Nanobody swaps against serine O-acetyltransferase

Target, serine O-acetyltransferase from the Vibrio harveyi group: MQVDKICVALYRCSYFFYNNKLKLIANIFRLLNVIIFSCHISPKAKLGKGIKLAHPTGIVIGDGVEVGDNCLIAQNVTLGVKNFYRNEYPKIGDNVVICANAVVLGDISVGNNVIIGANSTVIFDVPNNKVAIGSPARFKEFVL

Starting nanobody, numbered sequentially along the chain: EVQLVESGGGLVQAGGSLRLSCVASGITSSLDYMAWYRQPPGNERDWVATIKGDDTEYADSVKGRFTVSRDNAKNTLYLQMNSLEPEDTATYYCWDKKNDIWGQGTLVTVSS

Here is the predicted structure of the unmutated complex.
């Protein structure tokens, strides 16, 4: 039994019930994720197909976050708002790897085929096919 | 089809000003979501400023000194750089999010 699949399944259940106007039931699944994995994944978040939550602990994914297909999110990653007074959330593309303890904040766009390095702070747009590293992050071309 | 061309770089004394231009061709008159980045010699590319609709955002290192703007009639994005410091020395690039394209860059050198 892979524990990361259980964490994802709880999110998928919460998303399903939330979008069918069963918010109390959705919140039960959200709370189970908090209790079992210490992961705060909003039922409103849009996570694409094939998502992997490597070492699912301490992950925070806010209400307006969108993540594309085939992404990997490691432990202690935060995808959320930059400013608590604004509902501004990141939009993340396909085939993105977000390494441990990375923080991605605000109304920004992360492109496809991006690697966000461990302990990185991303508060601005990252174009497709980049590696973003540092706090604040800088980027370079991916794998070439 | 879509191309970006930066210009306006050059040598300037510390405390001086420069205005960079980024002319877009092969797209409509709307420059909706664009950004400026810079690459200091021997370093990675840093974010400078973003314009998205009517909203602008700036890196902390340039706030209050740099202003991004656009002129849709000329299909041109501008970066007004005031109070330039030697640390601002870099090649400056404009980026268009919609098409994911970059310009060729324009070199800015700030001497002390």
């Amino acid at each position: 039994m892979q524990v990361d699949k259980i964490c994802v399944a709880l999110y998928r259940c919460s998303y399903f019930f939330y979008n069918n106007k069963l918010k109390l039931i959705a919140n039960i699944f959200r709370l189970l994720n908090v209790i079992i994995f210490s992961c705060h994944i909003s039922p409103k978040a849009k996570l694409g197909k094939g998502i992997k939550l490597a070492h699912p602990t301490g992950i925070v994914i806010g209400d307006g976050v969108e993540v594309g297909d085939n992404c990997l999110i490691a432990q202690n990653v935060t995808l959320g708002v930059k400013n608590f007074y604004r509902n501004e959330y990141p939009k993340i593309g396909d085939n993105v790897v977000i390494c441990a303890n990375a923080v991605v904040l605000g109304d920004i766009s992360v492109g496809n085929n991006v690697i966000i390095g461990a302990n990185s702070t991303v508060i601005f747009d990252v174009p497709n096919n980049k590696v973003a590293i540092g706090s604040p992050a800088r980027f370079k071309e991916f794998v070439l | 089809e879509v191309q970006l061309v930066e210009s306006g770089g050059g040598l300037v004394q510390a405390g001086g000003s420069l205005r960079l231009s980024c002319v877009a061709s092969g797209i409509t008159s709307s420059l909706d979501y664009m950004a400026w980045y810079r690459q200091p010699p021997g370093n990675e590319r840093d974010w400078v400023a973003t314009i998205k609709g009517d909203d602008t955002e700036y890196a902390d290192s340039v706030k209050g000194r740099f202003t991004v703007s656009r002129d849709n009639a000329k299909n041109t994005l501008y970066l007004q750089m005031n109070s330039l410091e030697p640390e601002d020395t870099a090649t400056y690039y404009c980026w268009d999010k919609k098409n994911d394209i970059w310009g060729q860059g324009t070199l800015v050198t700030v001497s002390s």

All structures and changes in binding below came from computation, and none was measured.

Round 1 made the swap D100E in the nanobody's CDR3, and it scored below the starting design. Asp100 had rested against the target's Asn128 and hydrogen-bonded to it. Glutamate kept the charge but held it one methylene farther out, and the variant could not be placed reliably on the target. The extra reach may have spoiled the fit. The starting design remained the template, the best design so far and the basis for the next swap.

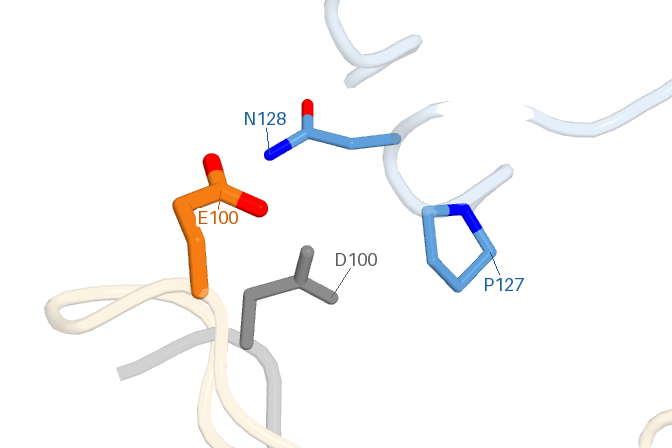
D100E beside target Pro127 and Asn128, with the old side chain in gray, the new one in orange and the target's residues in blue. The close-ups each come from a single predicted structure, whose polar contacts are dashed; a bond that most other predictions lack is treated as absent in the text.

Round 2 combined K52N in CDR2 with W95K in CDR3. The pair scored far below the template and was dropped. Lys52 had formed a salt bridge with target Asp107, and Trp95 had lain against target Asp125 and Pro127. With the charge gone from one site and the aromatic ring from the other, no convincing complex emerged. Either loss could have been responsible.

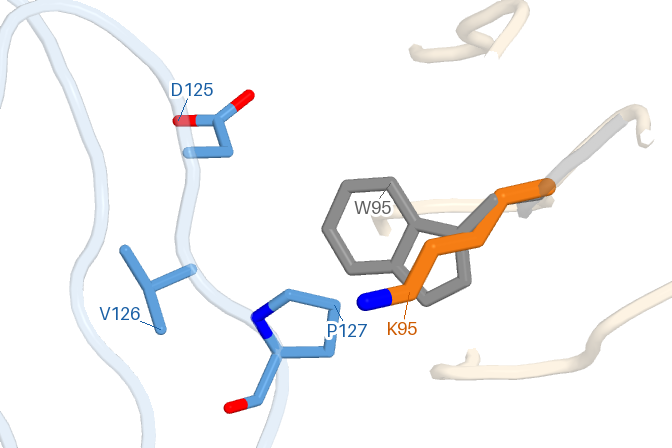
W95K near target Asp125, Val126 and Pro127, with the variant laid onto the earlier design's pose.

Round 3 tried D100N, which scored far below the template. Asparagine is nearly the same shape as aspartate and could in principle have kept the hydrogen bond to target Asn128, yet the nanobody's placement became uncertain. The contacts did not explain a drop of this size. Asp100 stayed.

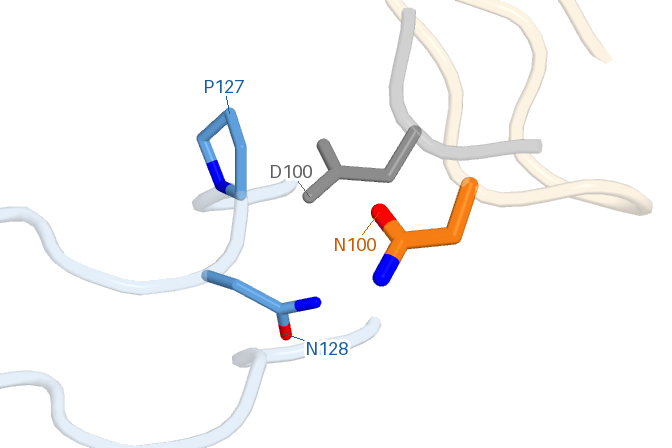
D100N beside target Pro127 and Asn128.

Round 4 reversed a charge in CDR2 with E57K, and the variant scored above the template. Glu57 had made no consistent contact with the target, and Lys57 only grazed target Asp107. With so little direct contact, the gain was probably electrostatic, since a positive side chain had replaced a negative one near an acidic part of the target. E57K was carried forward.

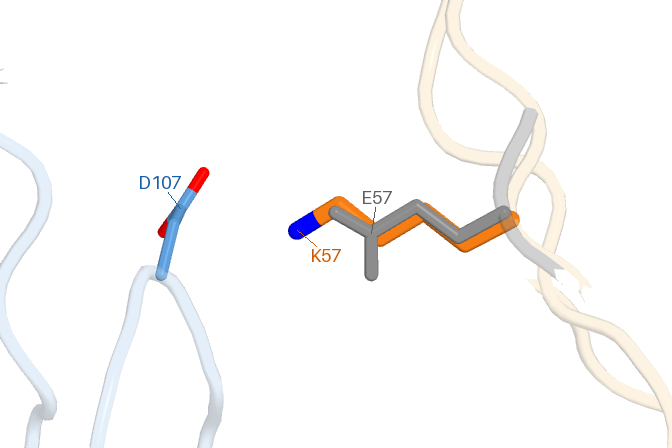
E57K near target Asp107.

Round 5 brought in W95L and D100N together, both in CDR3. This variant scored far above the template and replaced it. The nanobody shifted on the target. Leu95 kept the contact with target Asp125 but gave up the one that tryptophan had made with Pro127. Where Asp100 had engaged target Asn128, Asn100 hydrogen-bonded to the backbone of target Ser109 and Val126 and to the Ser109 side chain, and sat against target Gly111. An amide can both donate and accept hydrogen bonds, which suits exposed backbone.

Elsewhere, binder Tyr33 let go of target Asp125, while binder Tyr37 left target Phe139 to lie against Asp125 and hydrogen-bond to its side chain. Binder Lys57 came close to the like charge of target Arg86. Because D100N alone had done so poorly, the smaller leucine probably allowed a position in which the amide could reach its new partners. W95L was not tested alone.

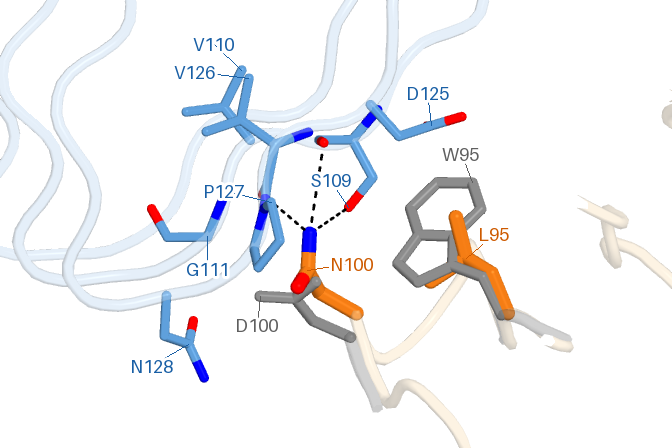
D100N and W95L among target Ser109 to Gly111 and Asp125 to Asn128, with the old binder laid onto the new pose.

Round 6 made K52R in CDR2 and scored about level with the template. Arginine formed a salt bridge with target Asp107 just as lysine had, so its broader charged group appeared to add nothing. The template kept Lys52.

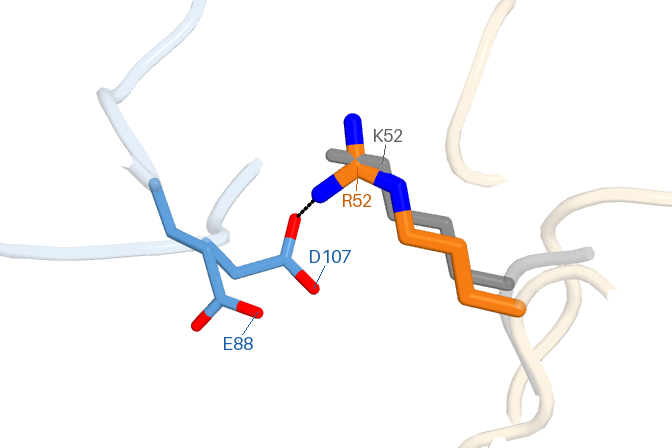
K52R near target Glu88 and Asp107.

In round 7, L95H scored far below the template. Leu95 had been in contact with target Asp125, whereas the histidine variant had no dependable binding position. A rigid, polar ring may have fitted poorly where a branched, nonpolar side chain had sat. Leucine was retained.

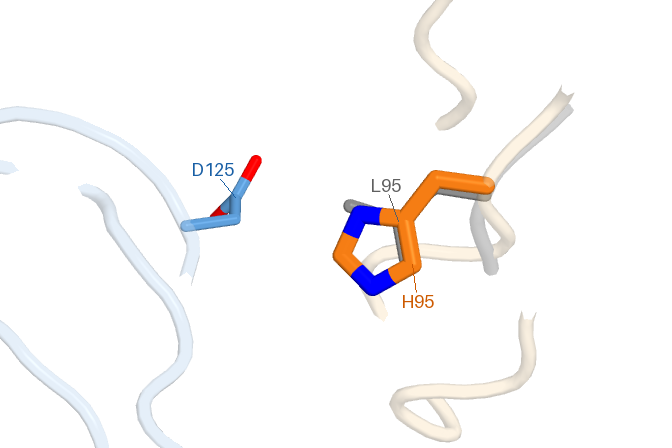
L95H beside target Asp125.

Round 8 turned to CDR1 with Y33H, which scored above the template. Tyr33 had by then been leaning on target Asp107 and hydrogen-bonding to it, and the smaller histidine kept only the hydrogen bond. Binder Lys52 lost its salt bridge to Asp107, while binder Lys97 gained one and stopped packing against target Asp125. The smaller ring may have made room for Lys97 to reach Asp107. His33 became part of the template.

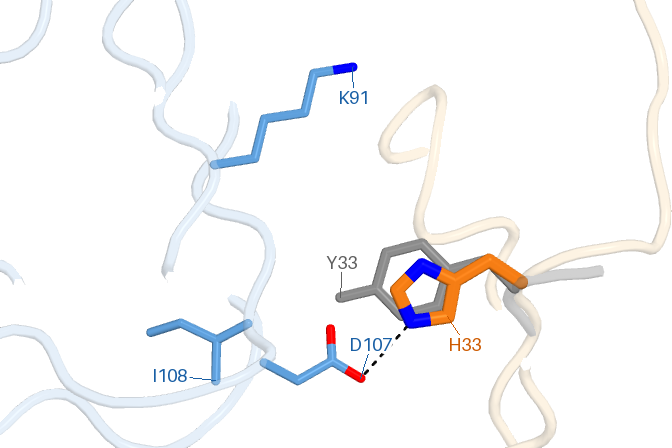
Y33H near target Lys91, Asp107 and Ile108.

Round 9 put an aromatic ring into CDR3 with N100Y. It scored far below the template and was discarded. Tyr100 lay across target Gly93, Ser109, Val110 and Gly111 and made a backbone hydrogen bond to target Asn128, but the bonds from Asn100 to target Ser109 and Val126 were gone. Broader contact apparently could not make up for those polar links.

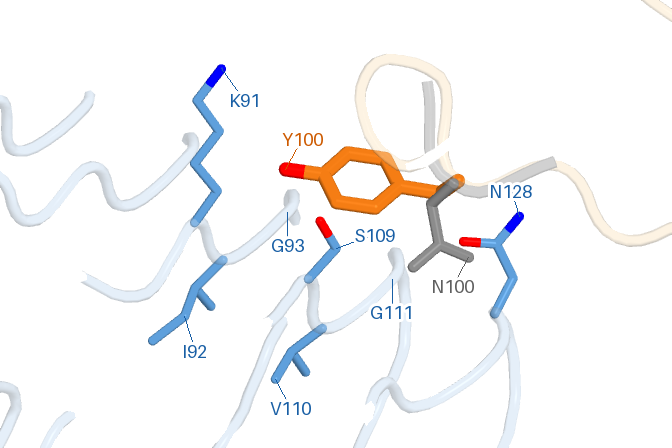
N100Y among target Lys91 to Gly93, Ser109 to Gly111 and Asn128.

Round 10 tested N100M at the same site, and the result scored below the template. Methionine reached toward target Lys91, Ile92 and Gly93 and made none of the asparagine's hydrogen bonds. Binder Lys98 also lost its backbone hydrogen bond to target Lys91. This again suggested that the amide's bonding mattered more than bulk, and Asn100 stayed.

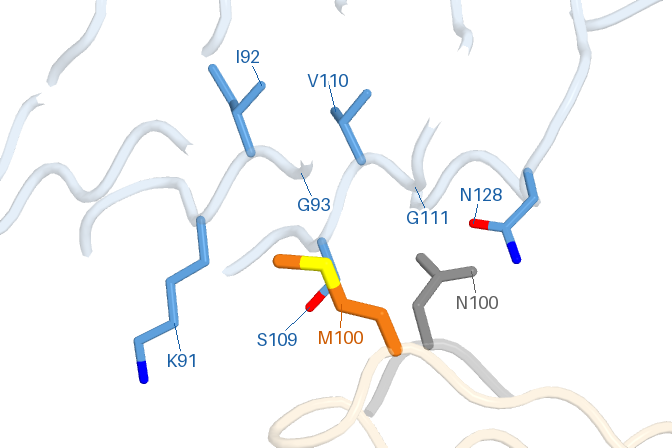
N100M among target Lys91 to Gly93, Ser109 to Gly111 and Asn128.

With K97Y in CDR3, round 11 scored far below the template. Lys97 had formed salt bridges with target Asp107 and Asp125, lain against Asp107 and hydrogen-bonded to its backbone, and used its own backbone to bond to target Ser109. The tyrosine variant could not be positioned with confidence. A neutral ring cannot bridge acidic side chains, which was the likely cost. The template kept its lysine.

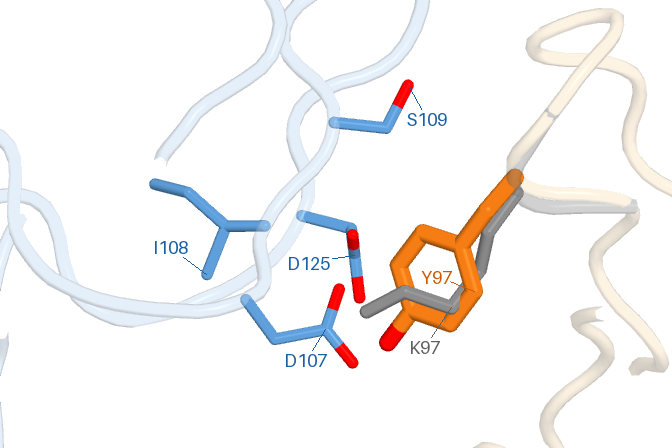
K97Y near target Asp107, Ile108, Ser109 and Asp125, with the variant laid onto the earlier design's pose.

Round 12 made the swap L95K, which scored far below the template and was set aside. Leucine's contact with target Asp125 might have suggested an opening for a salt bridge, but lysine gave no well-defined complex. Stripping water from a charged group at this site may have cost more than any pairing returned.

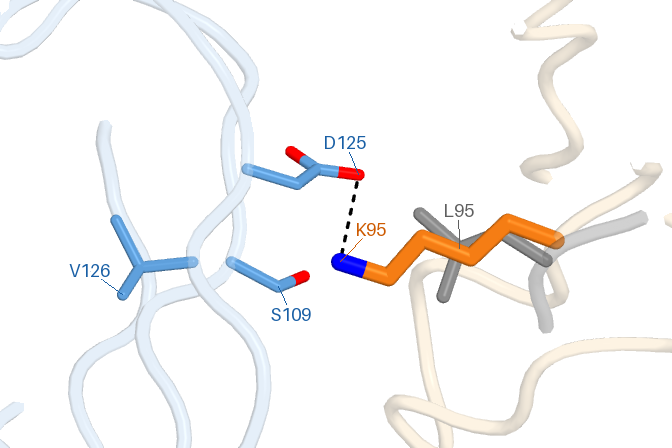
L95K near target Ser109, Asp125 and Val126.

Round 13 changed CDR2 with T50N and scored roughly even with the template. Threonine and asparagine each only brushed target Asp107, so exchanging these small, neutral side chains seemed to matter little. Thr50 was kept.

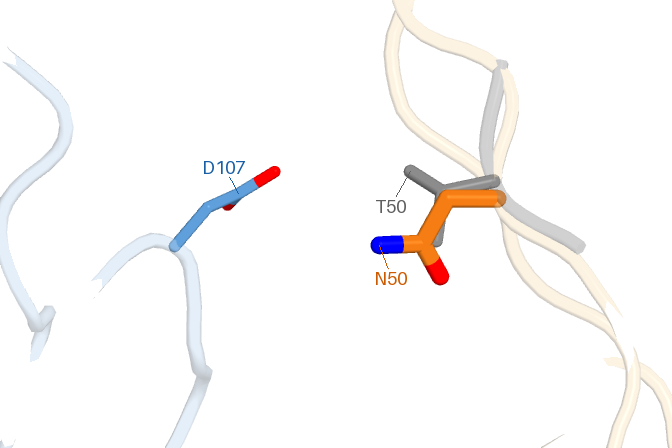
T50N near target Asp107.

Round 14 paired T50K with L95A, and together they scored far below the template. Thr50 had been at the edge of target Asp107 and Leu95 against target Asp125, but the variant had no reliable placement. Alanine may have left a gap, or lysine may have crowded the nearby binder lysines. The effects could not be separated, and neither swap was kept.

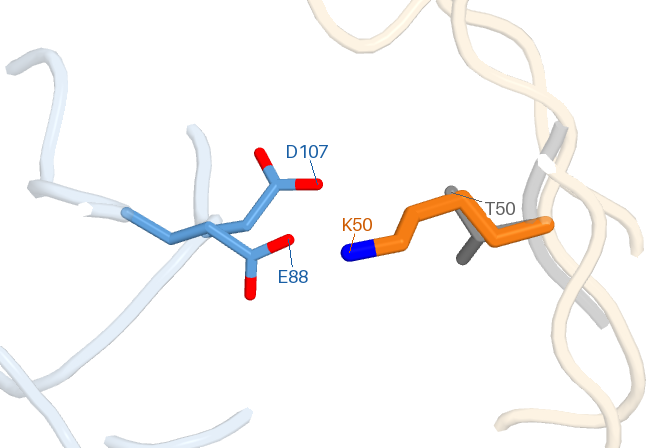
T50K near target Glu88 and Asp107, with the variant laid onto the earlier design's pose.

In round 15 the swap was L95R, and it scored far below the template. In place of leucine's contact with target Asp125, there was no trustworthy interface to inspect. As with histidine and lysine, a larger and more polar side chain seemed ill-suited to the site, despite the acid next to it. The template was unchanged.

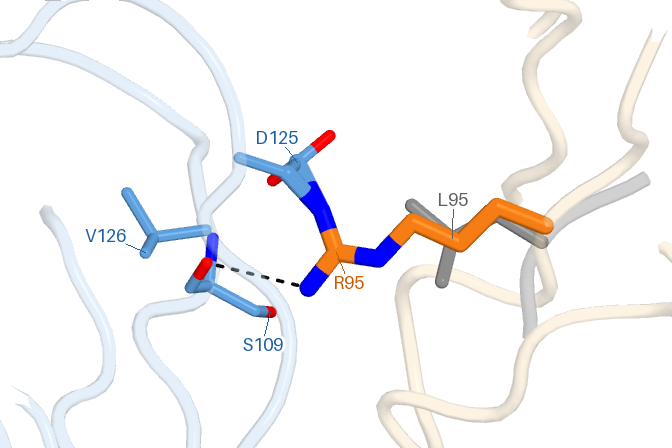
L95R near target Ser109, Asp125 and Val126.

The best design overall was the template from round 8, which carried Y33H, E57K, W95L and D100N. It scored far above the starting nanobody, and its interface was predicted with confidence.

Final nanobody: EVQLVESGGGLVQAGGSLRLSCVASGITSSLDHMAWYRQPPGNERDWVATIKGDDTKYADSVKGRFTVSRDNAKNTLYLQMNSLEPEDTATYYCLDKKNNIWGQGTLVTVSS

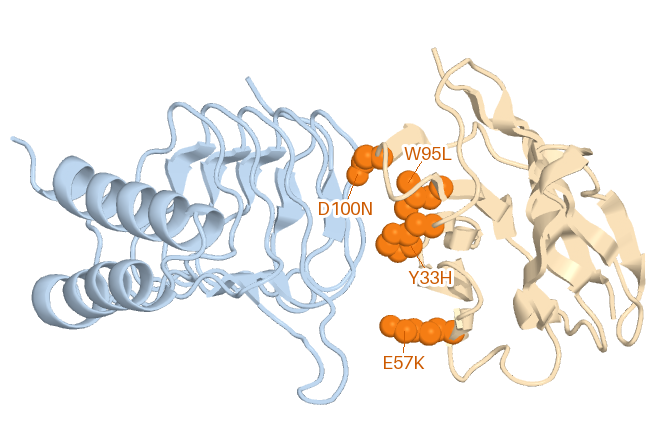
The whole final complex, with the target in pale blue, the binder in pale orange and the side chains that differ from the start as orange spheres.

The predictions favored a binder that met the target's Asp107, Asp125 and nearby loop backbone with well-placed polar groups, mainly from CDR3. Binder position 97 called for a lysine that bridged both acids. Position 100 did best with asparagine, bonded to target Ser109 and Val126, but only alongside a medium-sized, nonpolar leucine at 95. In the other loops, the predictions preferred histidine to tyrosine at 33 and lysine to glutamate at 57, where the final model showed a salt bridge to target Glu88 despite the nearby Arg86. They tolerated arginine at 52 and asparagine at 50.

The nanobody's framework supplied much of the remaining modelled interface, although no swap tested it. Its Tyr37 bonded to target Asp125, Trp102 lay on target Asp125 and Pro127, Trp47 met target Phe124, Arg45 met target Phe139, and Glu44 and Asp46 engaged target Arg138.

The predictions argued against histidine, lysine or arginine at binder position 95, against tyrosine at 97, and against trading the hydrogen bonds of Asn100 for bulk. Even beside this acidic patch, they favored added positive charge only where it appeared to fit.